Shaping a nanobody against a winged helix-turn-helix protein

The target is an ArnR1-like winged helix-turn-helix domain-containing protein from Bacillales, or possibly one domain of it: MRFIYSILREINEKSLPTAKDYGYKQREFENLIFTLEKEGYVERVLRIDTFFSLKPARLTQKGHELLESLRYFDESYPGKKGLINWLKVEKEESSYAEDIEDY

The starting binder is a nanobody: QVQLVESGGGLVQPGGSLRLSCVDSRSLSYVLAMNWYRQAPGKERELVAALKHNGSTTYADSVKGRFTISRDNAKNTVYLQMRDLKPEDTAVYYCNLERAFPSLGNPWGQGTQVTVSS

The predicted pose of the binder on its target:
């Protein structure tokens, strides 16, 4: 959930988040963004051949509603420079296909 | 390939207790809500309990004070503790996960039968 909160927040603030901010490979990051667009949370993601940009991207109404439901992360949110460590709490416990969640 | 497995159902006397378990074979990443539904013969499937990602819970009026939903994050398991069971609680109980990405799959489990009979 921490990634979804962060990416929706940063897109909404027009701060242009990158794969590097999250410690993700570029393809992994782009696939997550395309999934958010497919699910109707984000729109106007620019994709032309190998070029990818969030510059024209914005939240849909559904995306805004999801972001608001995730606002309990506001207090712990470190900003873009702290995201790798902030995501490790969730990623280390849940990034493996095993039964470890939340701490 | 996502599988949900419900267990813990059975035959119980009125006033008895059961604890249902729901285990997902996948990581529960991006789960917005964990739900327990039930379907009695000849009736529509109804929501009985929900646990949202923020920790809030919701119960059907017919089960408030008798049923408790909980989660064990270490075991990737959702529970429904049922107490003071009544004949009208007889149904097949289903676990369902609401994912942020439903296009990746939001499967139903096979269900577990609960029968309350005197």
């Amino acid at each position: 959930m921490r990634f979804i909160y962060s990416i929706l927040r940063e897109i909404n603030e027009k701060s242009l988040p990158t794969a590097k901010d999250y410690g993700y490979k570029q393809r992994e990051f782009e696939n997550l963004i395309f999934t958010l667009e497919k699910e109707g949370y984000v729109e106007r993601v620019l994709r032309i051949d190998t070029f990818f940009s969030l510059k024209p991207a914005r939240l849909t109404q559904k995306g805004h509603e999801l972001l608001e439901s995730l606002r309990y992360f506001d207090e712990s949110y470190p900003g873009k420079k702290g995201l790798i460590n902030w995501l490790k709490v969730e990623k280390e416990e849940s990034s493996y296909a095993e039964d470890i969640e939340d701490y | 390939q996502v599988q949900l497995v419900e267990s813990g159902g059975g035959l119980v006397q009125p006033g008895g207790s059961l604890r249902l378990s729901c285990v997902d074979s996948r990581s529960l990443s991006y789960v917005l809500a964990m739900n327990w539904y039930r379907q009695a013969p000849g009736k529509e499937r109804e929501l009985v309990a929900a646990l949202k990602h923020n920790g809030s819970t919701t119960y059907a009026d017919s089960v408030k004070g008798r049923f408790t939903i909980s989660r064990d994050n270490a075991k990737n398991t959702v529970y429904l503790q049922m107490r003071d069971l009544k004949p009208e609680d007889t149904a097949v109980y289903y676990c369902n996960l609401e994912r942020a990405f439903p296009s990746l799959g939001n499967p139903w489990g096979q269900g577990t039968q609960v029968t309350v009979s005197s």

Residues are numbered sequentially along each chain, without an antibody numbering scheme. All structures and effects here come from a prediction model and may not reflect real binding.

The site combines the target's N-terminus with several helices. From the binder's CDR1, Tyr30 rests on target Ile4 and Leu32 on target Met1. In CDR2, His53 and Asn54 meet target Tyr72. In CDR3, Phe101 lies against target Ile4, Thr35, Leu36, Glu39 and Tyr41, while Ala100 and Ser103 hydrogen-bond to target Tyr41 and Glu39, respectively. Each variant adds substitutions to the running best, initially this starting binder.

When introduced into this binder, Tyr30Glu + Leu32Ile + Ala100Leu + Ser103Lys is predicted to severely impair binding. The model cannot place the variant with confidence. Glutamate puts a charge beside the target's hydrophobic Ile4, and lysine replaces a small hydrogen-bonding partner of target Glu39. Either could be costly, but the effects cannot be separated.

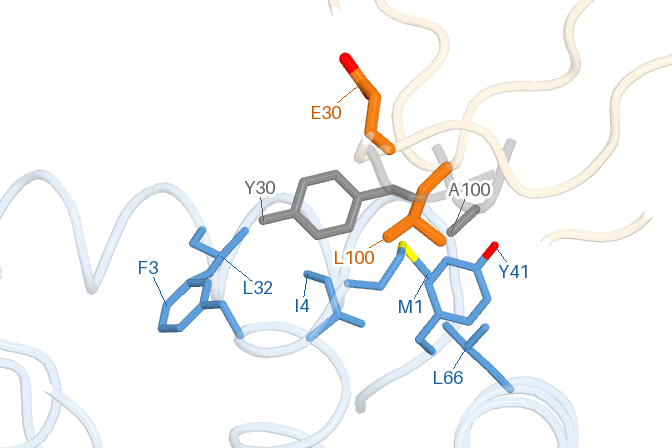
Ala100Leu and Tyr30Glu near target Ile4, Leu32 and Tyr41, with old side chains gray, new ones orange and target residues blue. These views use one predicted model apiece and draw its polar contacts as dashes; the text follows the consensus of the predictions, so the two can differ.

Against the target, Ala100Leu + Pro102Arg makes for a better predicted binder. The pose shifts, and Leu100 trades alanine's backbone hydrogen bond for packing against target Ile4, Tyr41 and Leu66, a surface suited to a larger nonpolar side chain. Arg102 makes a backbone hydrogen bond to target Glu39, which proline only grazed, though it sits near the like charge of target Lys62. Both substitutions carry forward.

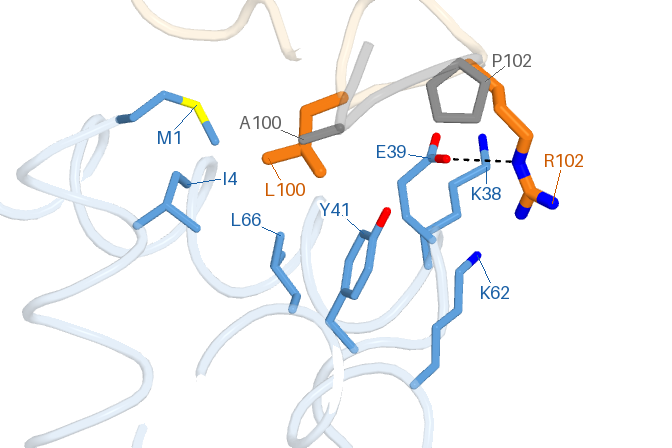
Ala100Leu and Pro102Arg with target Ile4, Glu39, Tyr41, Lys62 and Leu66.

Here Tyr30Phe + Asn54Gln + Leu100Gln + Ser103Thr sharply lowers predicted binding. No reliable pose emerges. One suspect among the four is Gln100, which offers a polar amide to the largely nonpolar patch that leucine covered.

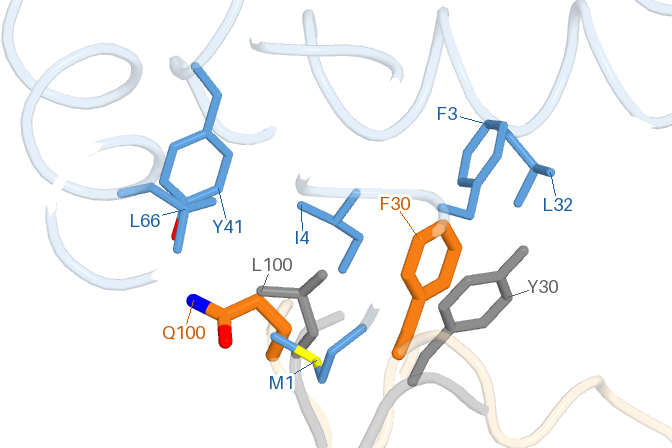
Tyr30Phe and Leu100Gln near target Phe3, Ile4, Tyr41 and Leu66.

The Tyr30Phe variant should bind about as well as the running best. Phenylalanine keeps tyrosine's contacts with target Ile4 and Leu32 and adds Phe3, while binder Asn73 picks up target Lys91. The hydroxyl seems dispensable, but the extra contacts bring no clear gain, so Tyr30 stays.

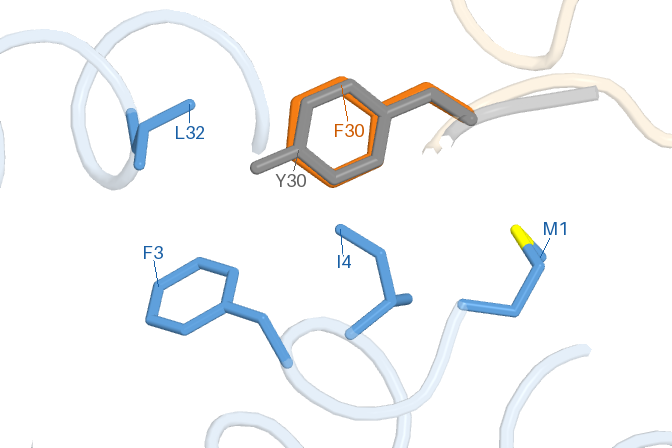
Tyr30Phe beside target Phe3, Ile4 and Leu32.

Relative to the running best, Val31Asp + Leu51Gln + Asn54Tyr + Phe101Arg makes the modelled interaction far weaker. The binder has no convincing placement. Its Val31 and Leu51 only brushed the target, whereas Phe101 packed against target Thr35, Leu36 and Glu39. Exchanging that ring for a charge is a plausible cause, though not an isolated one.

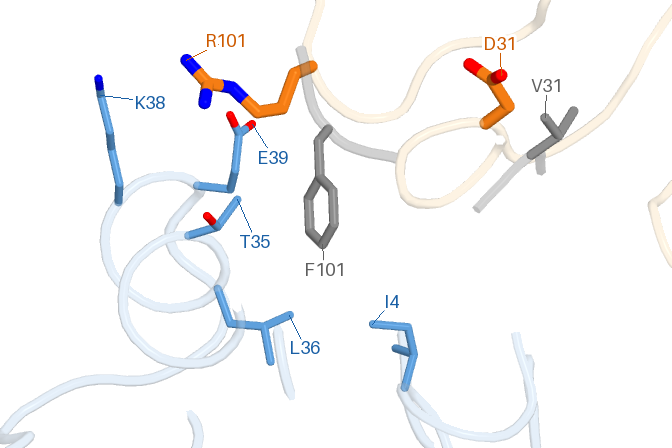
Phe101Arg and Val31Asp laid onto the earlier design's pose, with target Thr35, Leu36 and Glu39.

Introducing Arg102Ser has essentially no effect on predicted binding. Serine retains the backbone hydrogen bond to target Glu39, adds another hydrogen bond to it and removes the positive charge near target Lys62. The earlier gain apparently did not need arginine's side chain, although Arg102 stays in the running best.

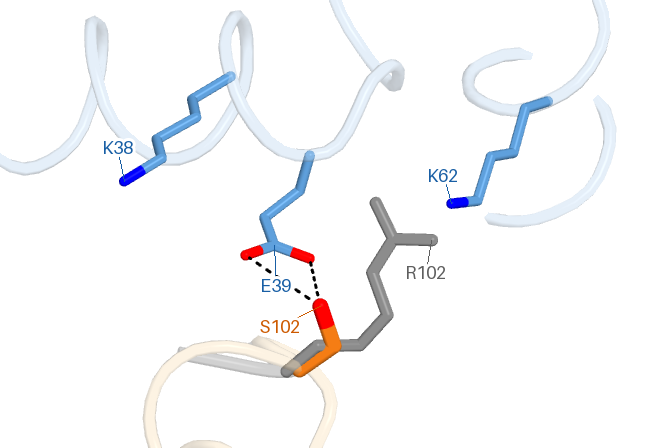
Arg102Ser beside target Glu39 and Lys62.

His53Asp + Arg102Pro makes for a worse binder in the model. The pose shifts. Asp53 touches target Met1 and still hydrogen-bonds to target Tyr72, but loses histidine's packing and backbone bond there. Proline, which has no backbone NH, gives up the bond to target Glu39. Binder Ser103 loses its backbone bond to Glu39 too, and binder Ser29 and Asn73 let go of target Met1 and Glu93. Either substitution could be responsible.

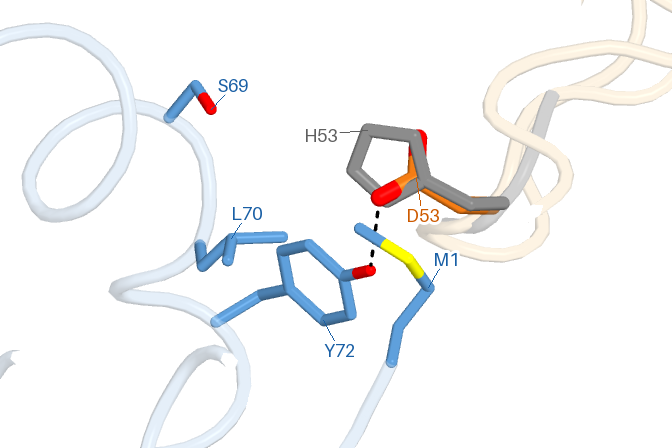
His53Asp among target Met1, Ser69, Leu70 and Tyr72.

Here Leu100Phe + Arg102Tyr lowers computed binding steeply. Phe100 keeps leucine's partners and adds target Leu36, but the pose moves, and binder residues 101 to 103 largely lose their hold on target Glu39. Two new rings may be more than this loop can seat without displacing its neighbours.

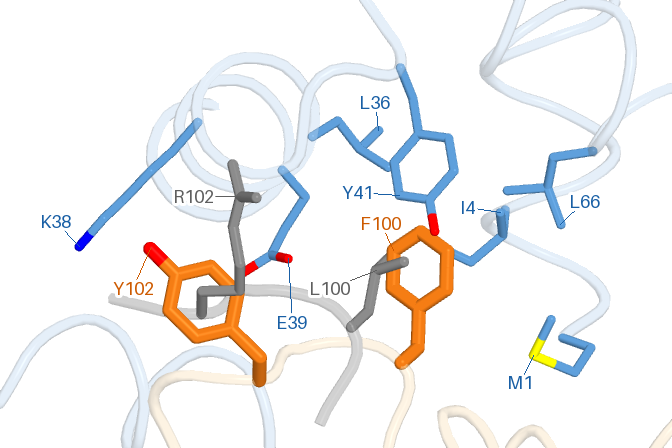
Leu100Phe and Arg102Tyr with target Leu36, Glu39, Tyr41 and Leu66.

The Leu32Trp variant is expected to bind more tightly than the running best. The binder's leucine scarcely reached target Met1 and Leu66. The larger tryptophan packs against Leu66, and binder Phe101 gains contact with target Ile4. The indole probably fills space that leucine left open, and Trp32 joins the running best.

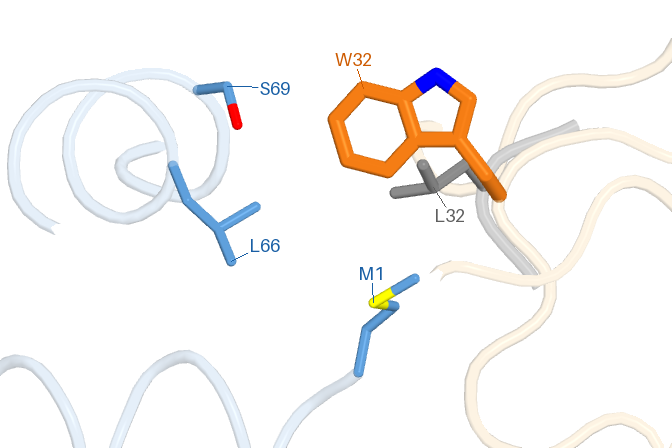
Leu32Trp near target Met1, Leu66 and Ser69.

Relative to that design, Asn54His + Leu100Lys makes the predicted interaction much weaker. The model settles on no dependable pose. Leu100 was lying against target Met1, Ile4, Tyr41 and Leu66, where lysine's charge would probably be poorly accommodated. The change beside target Tyr72, where Asn54 packed, may also contribute.

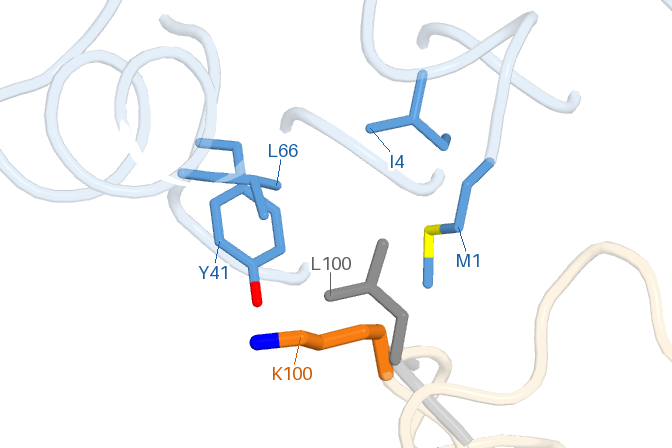
Leu100Lys laid onto the earlier design's pose, with target Met1, Ile4, Tyr41 and Leu66.

When introduced alone, Phe101Tyr greatly impairs modelled binding. A single added hydroxyl is enough to leave the pose uncertain. The phenyl ring sat among target Ile4, Thr35, Leu36, Glu39 and Tyr41, and the likely reading is that this pocket has no room or no partner for a polar tip.

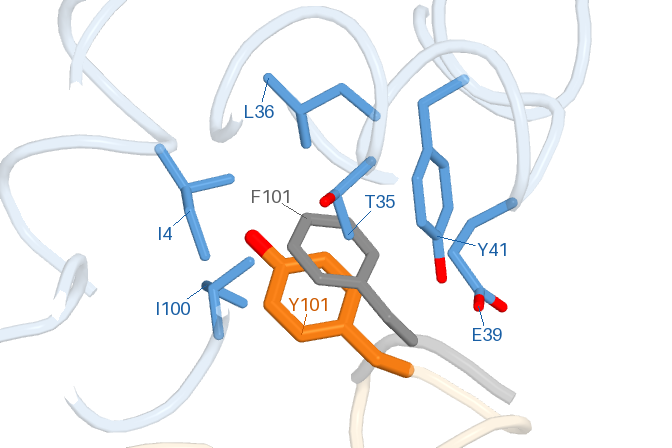
Phe101Tyr among target Ile4, Thr35, Leu36, Glu39 and Tyr41.

Against the target, Tyr30Ile + Asn54Phe + Phe101Leu + Arg102Phe makes for a far worse predicted binder. No trustworthy complex results. All the new side chains are hydrophobic, but positions 30 and 101 lose their rings, and position 102 can no longer form the salt bridge to target Glu39 that arginine makes in the running best. Shape may matter as much as hydrophobicity.

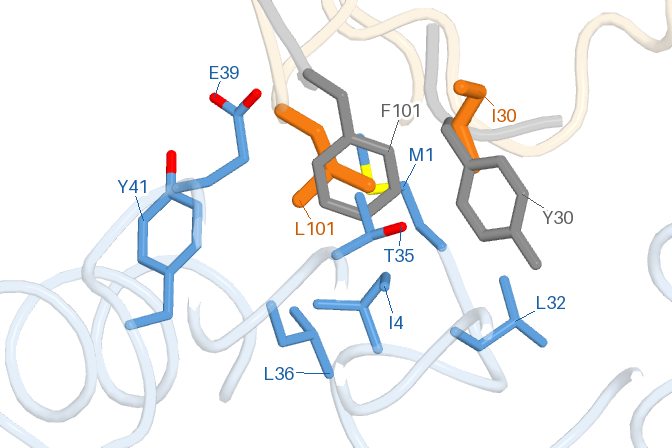
Phe101Leu and Tyr30Ile laid onto the earlier design's pose, with target Ile4, Leu32, Leu36 and Tyr41.

Here Arg102Val keeps predicted binding roughly steady. Valine loses both the salt bridge to target Glu39 and the like-charge encounter with target Lys62, while the backbone hydrogen bond to Glu39 survives. Together with serine, it suggests that the backbone matters more here than the charge. Arg102 is retained.

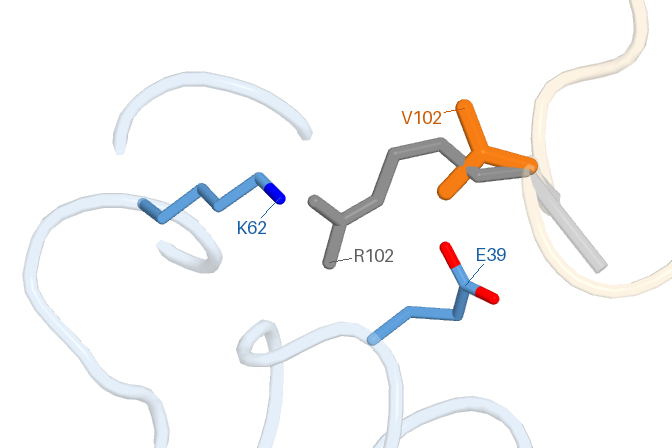
Arg102Val beside target Glu39 and Lys62.

The Tyr30Met + Val31Ser + Phe101Ile + Ser103Asn variant should bind much less tightly than the running best. Its placement is unresolved. Both rings that packed on target Ile4 are gone, and isoleucine may fit the Phe101 pocket poorly, though the other two substitutions cannot be cleared.

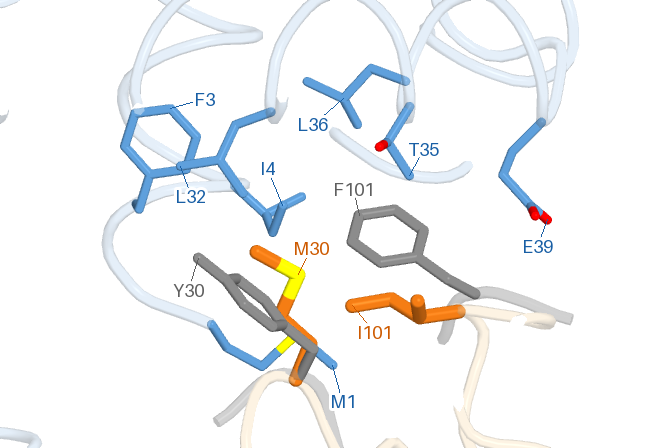
Phe101Ile and Tyr30Met laid onto the earlier design's pose, with target Ile4, Leu32, Thr35 and Leu36.

Relative to the running best, Tyr30Phe + Trp32Leu + His53Val + Arg102Glu makes the computed interaction far weaker. Phe30 packs as tyrosine did, but binder Leu32 no longer reaches target Leu66, and Phe101 loses target Ile4, undoing what tryptophan brought. Val53 keeps the backbone bond to target Tyr72 but not histidine's packing or other hydrogen bond there. Glu102 keeps its backbone bond while setting a negative charge near target Glu39. A new backbone bond from Leu100 to target Tyr41 does not compensate.

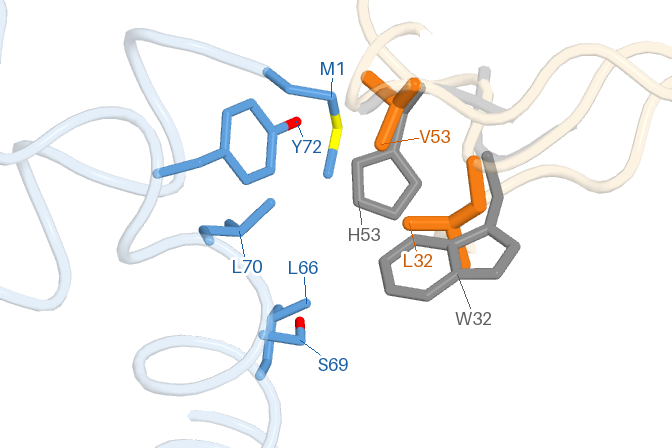
His53Val and Trp32Leu with target Met1, Leu66 and Tyr72.

Introducing Tyr30Leu + Phe101Arg + Arg102Glu + Ser103Ala is expected to badly impair binding. The model again finds no credible pose. The substitutions remove two packing rings, bring a charge to the Phe101 pocket and put an acid near target Glu39, so several causes are possible.

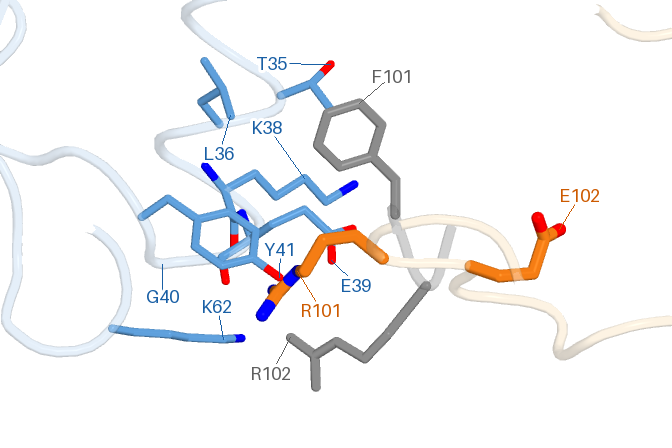
Phe101Arg and Arg102Glu laid onto the earlier design's pose, with target Leu36, Glu39, Tyr41 and Lys62.

Trp32Tyr + Asn54Met makes for a much worse binder in the prediction. Tyr32 only skims target Met1 and misses tryptophan's contact with target Leu66. Met54 still packs on target Tyr72, but neighbouring His53 loses its backbone bond to that residue, and Leu100 loses target Met1. A smaller aromatic may not stand in for tryptophan, though methionine could share the blame.

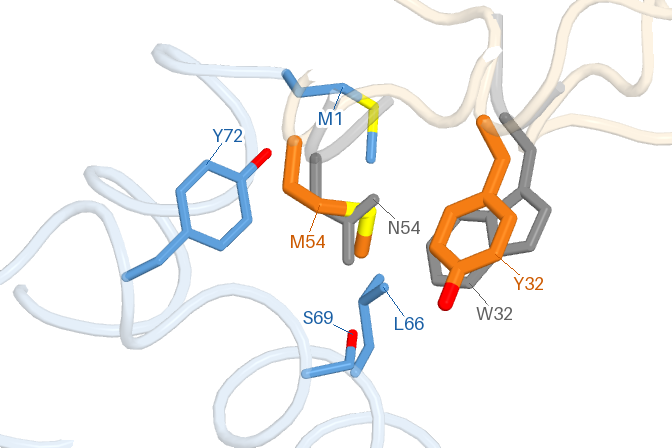
Trp32Tyr and Asn54Met with target Met1, Leu66 and Tyr72.

Here Ser29Arg + Tyr30Phe + Ala33Arg + Arg102Lys raises predicted binding. Where Ser29 had no steady contact in the running best, Arg29 forms a backbone-to-backbone hydrogen bond with target Met1 and a hydrogen bond to target Tyr24. Phe30 adds target Phe3, and Lys102 keeps the backbone bond to target Glu39 without the salt bridge. Arg33, like alanine before it, makes no lasting contact. Arg29 is an appealing explanation but is never tested alone. All four carry forward.

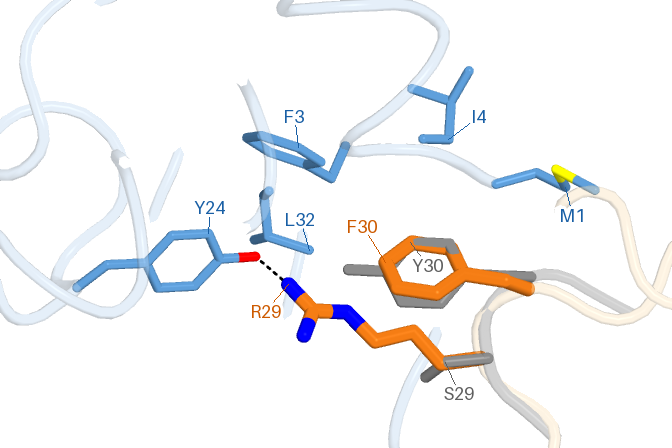
Tyr30Phe and Ser29Arg with target Met1, Phe3, Ile4, Tyr24 and Leu32.

The Arg29Ser + Lys52Arg + His53Asp + Asn54Ser variant should bind far less tightly than the running best. It cannot be placed reliably. It removes the arginine that reached target Tyr24 and replaces both residues that packed on target Tyr72, plausibly loosening CDR1 and CDR2 together. Binder Lys52 had no steady contact to lose.

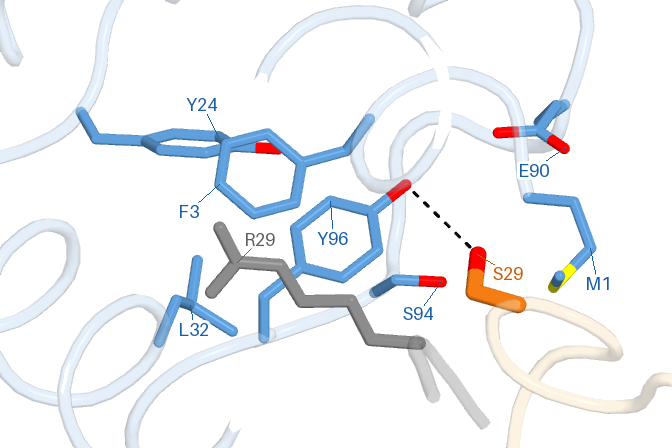
Arg29Ser near target Met1, Phe3 and Tyr24.

The best design overall differs from the start by Ser29Arg + Tyr30Phe + Leu32Trp + Ala33Arg + Ala100Leu + Pro102Lys. It is predicted to bind far better, with moderate confidence in the modelled interface.

Its sequence is: QVQLVESGGGLVQPGGSLRLSCVDSRSLRFVWRMNWYRQAPGKERELVAALKHNGSTTYADSVKGRFTISRDNAKNTVYLQMRDLKPEDTAVYYCNLERLFKSLGNPWGQGTQVTVSS

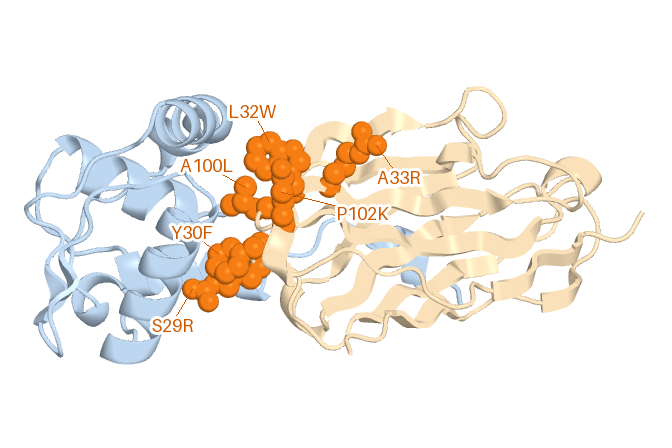
The whole final complex, with the target pale blue, the binder pale orange and side chains that differ from the start as orange spheres.

The predictions favor a binder that covers the target's nonpolar surface with well-fitted side chains. That means Phe101 in the pocket by target Thr35, Leu36 and Tyr41, Leu100 across target Ile4, Tyr41 and Leu66, Trp32 against target Leu66, and phenylalanine or tyrosine at position 30 over target Ile4 and Leu32. The evidence is most direct for Phe101 and Trp32, where single substitutions change the outcome.

Around that core, they favor hydrogen bonds from Arg29 to target Met1 and Tyr24, from His53 to target Tyr72 with Asn54 packed alongside, and from positions 102 and 103 to target Glu39. Position 102 accepts arginine, serine or valine, and lysine in the best design, all preserving its backbone bond. Framework residues Arg71, Asn73 and Ala74 also contact the target between Glu90 and Ser95, including a salt bridge from Arg71 to Glu93, but are never varied.

The clearest thing to avoid is a hydroxyl on the ring at 101. Polar or charged residues at 100, other replacements at 101, smaller side chains at 32, and the loss of His53 or Asn54 also accompany weaker predicted binding, though only in combination with other substitutions.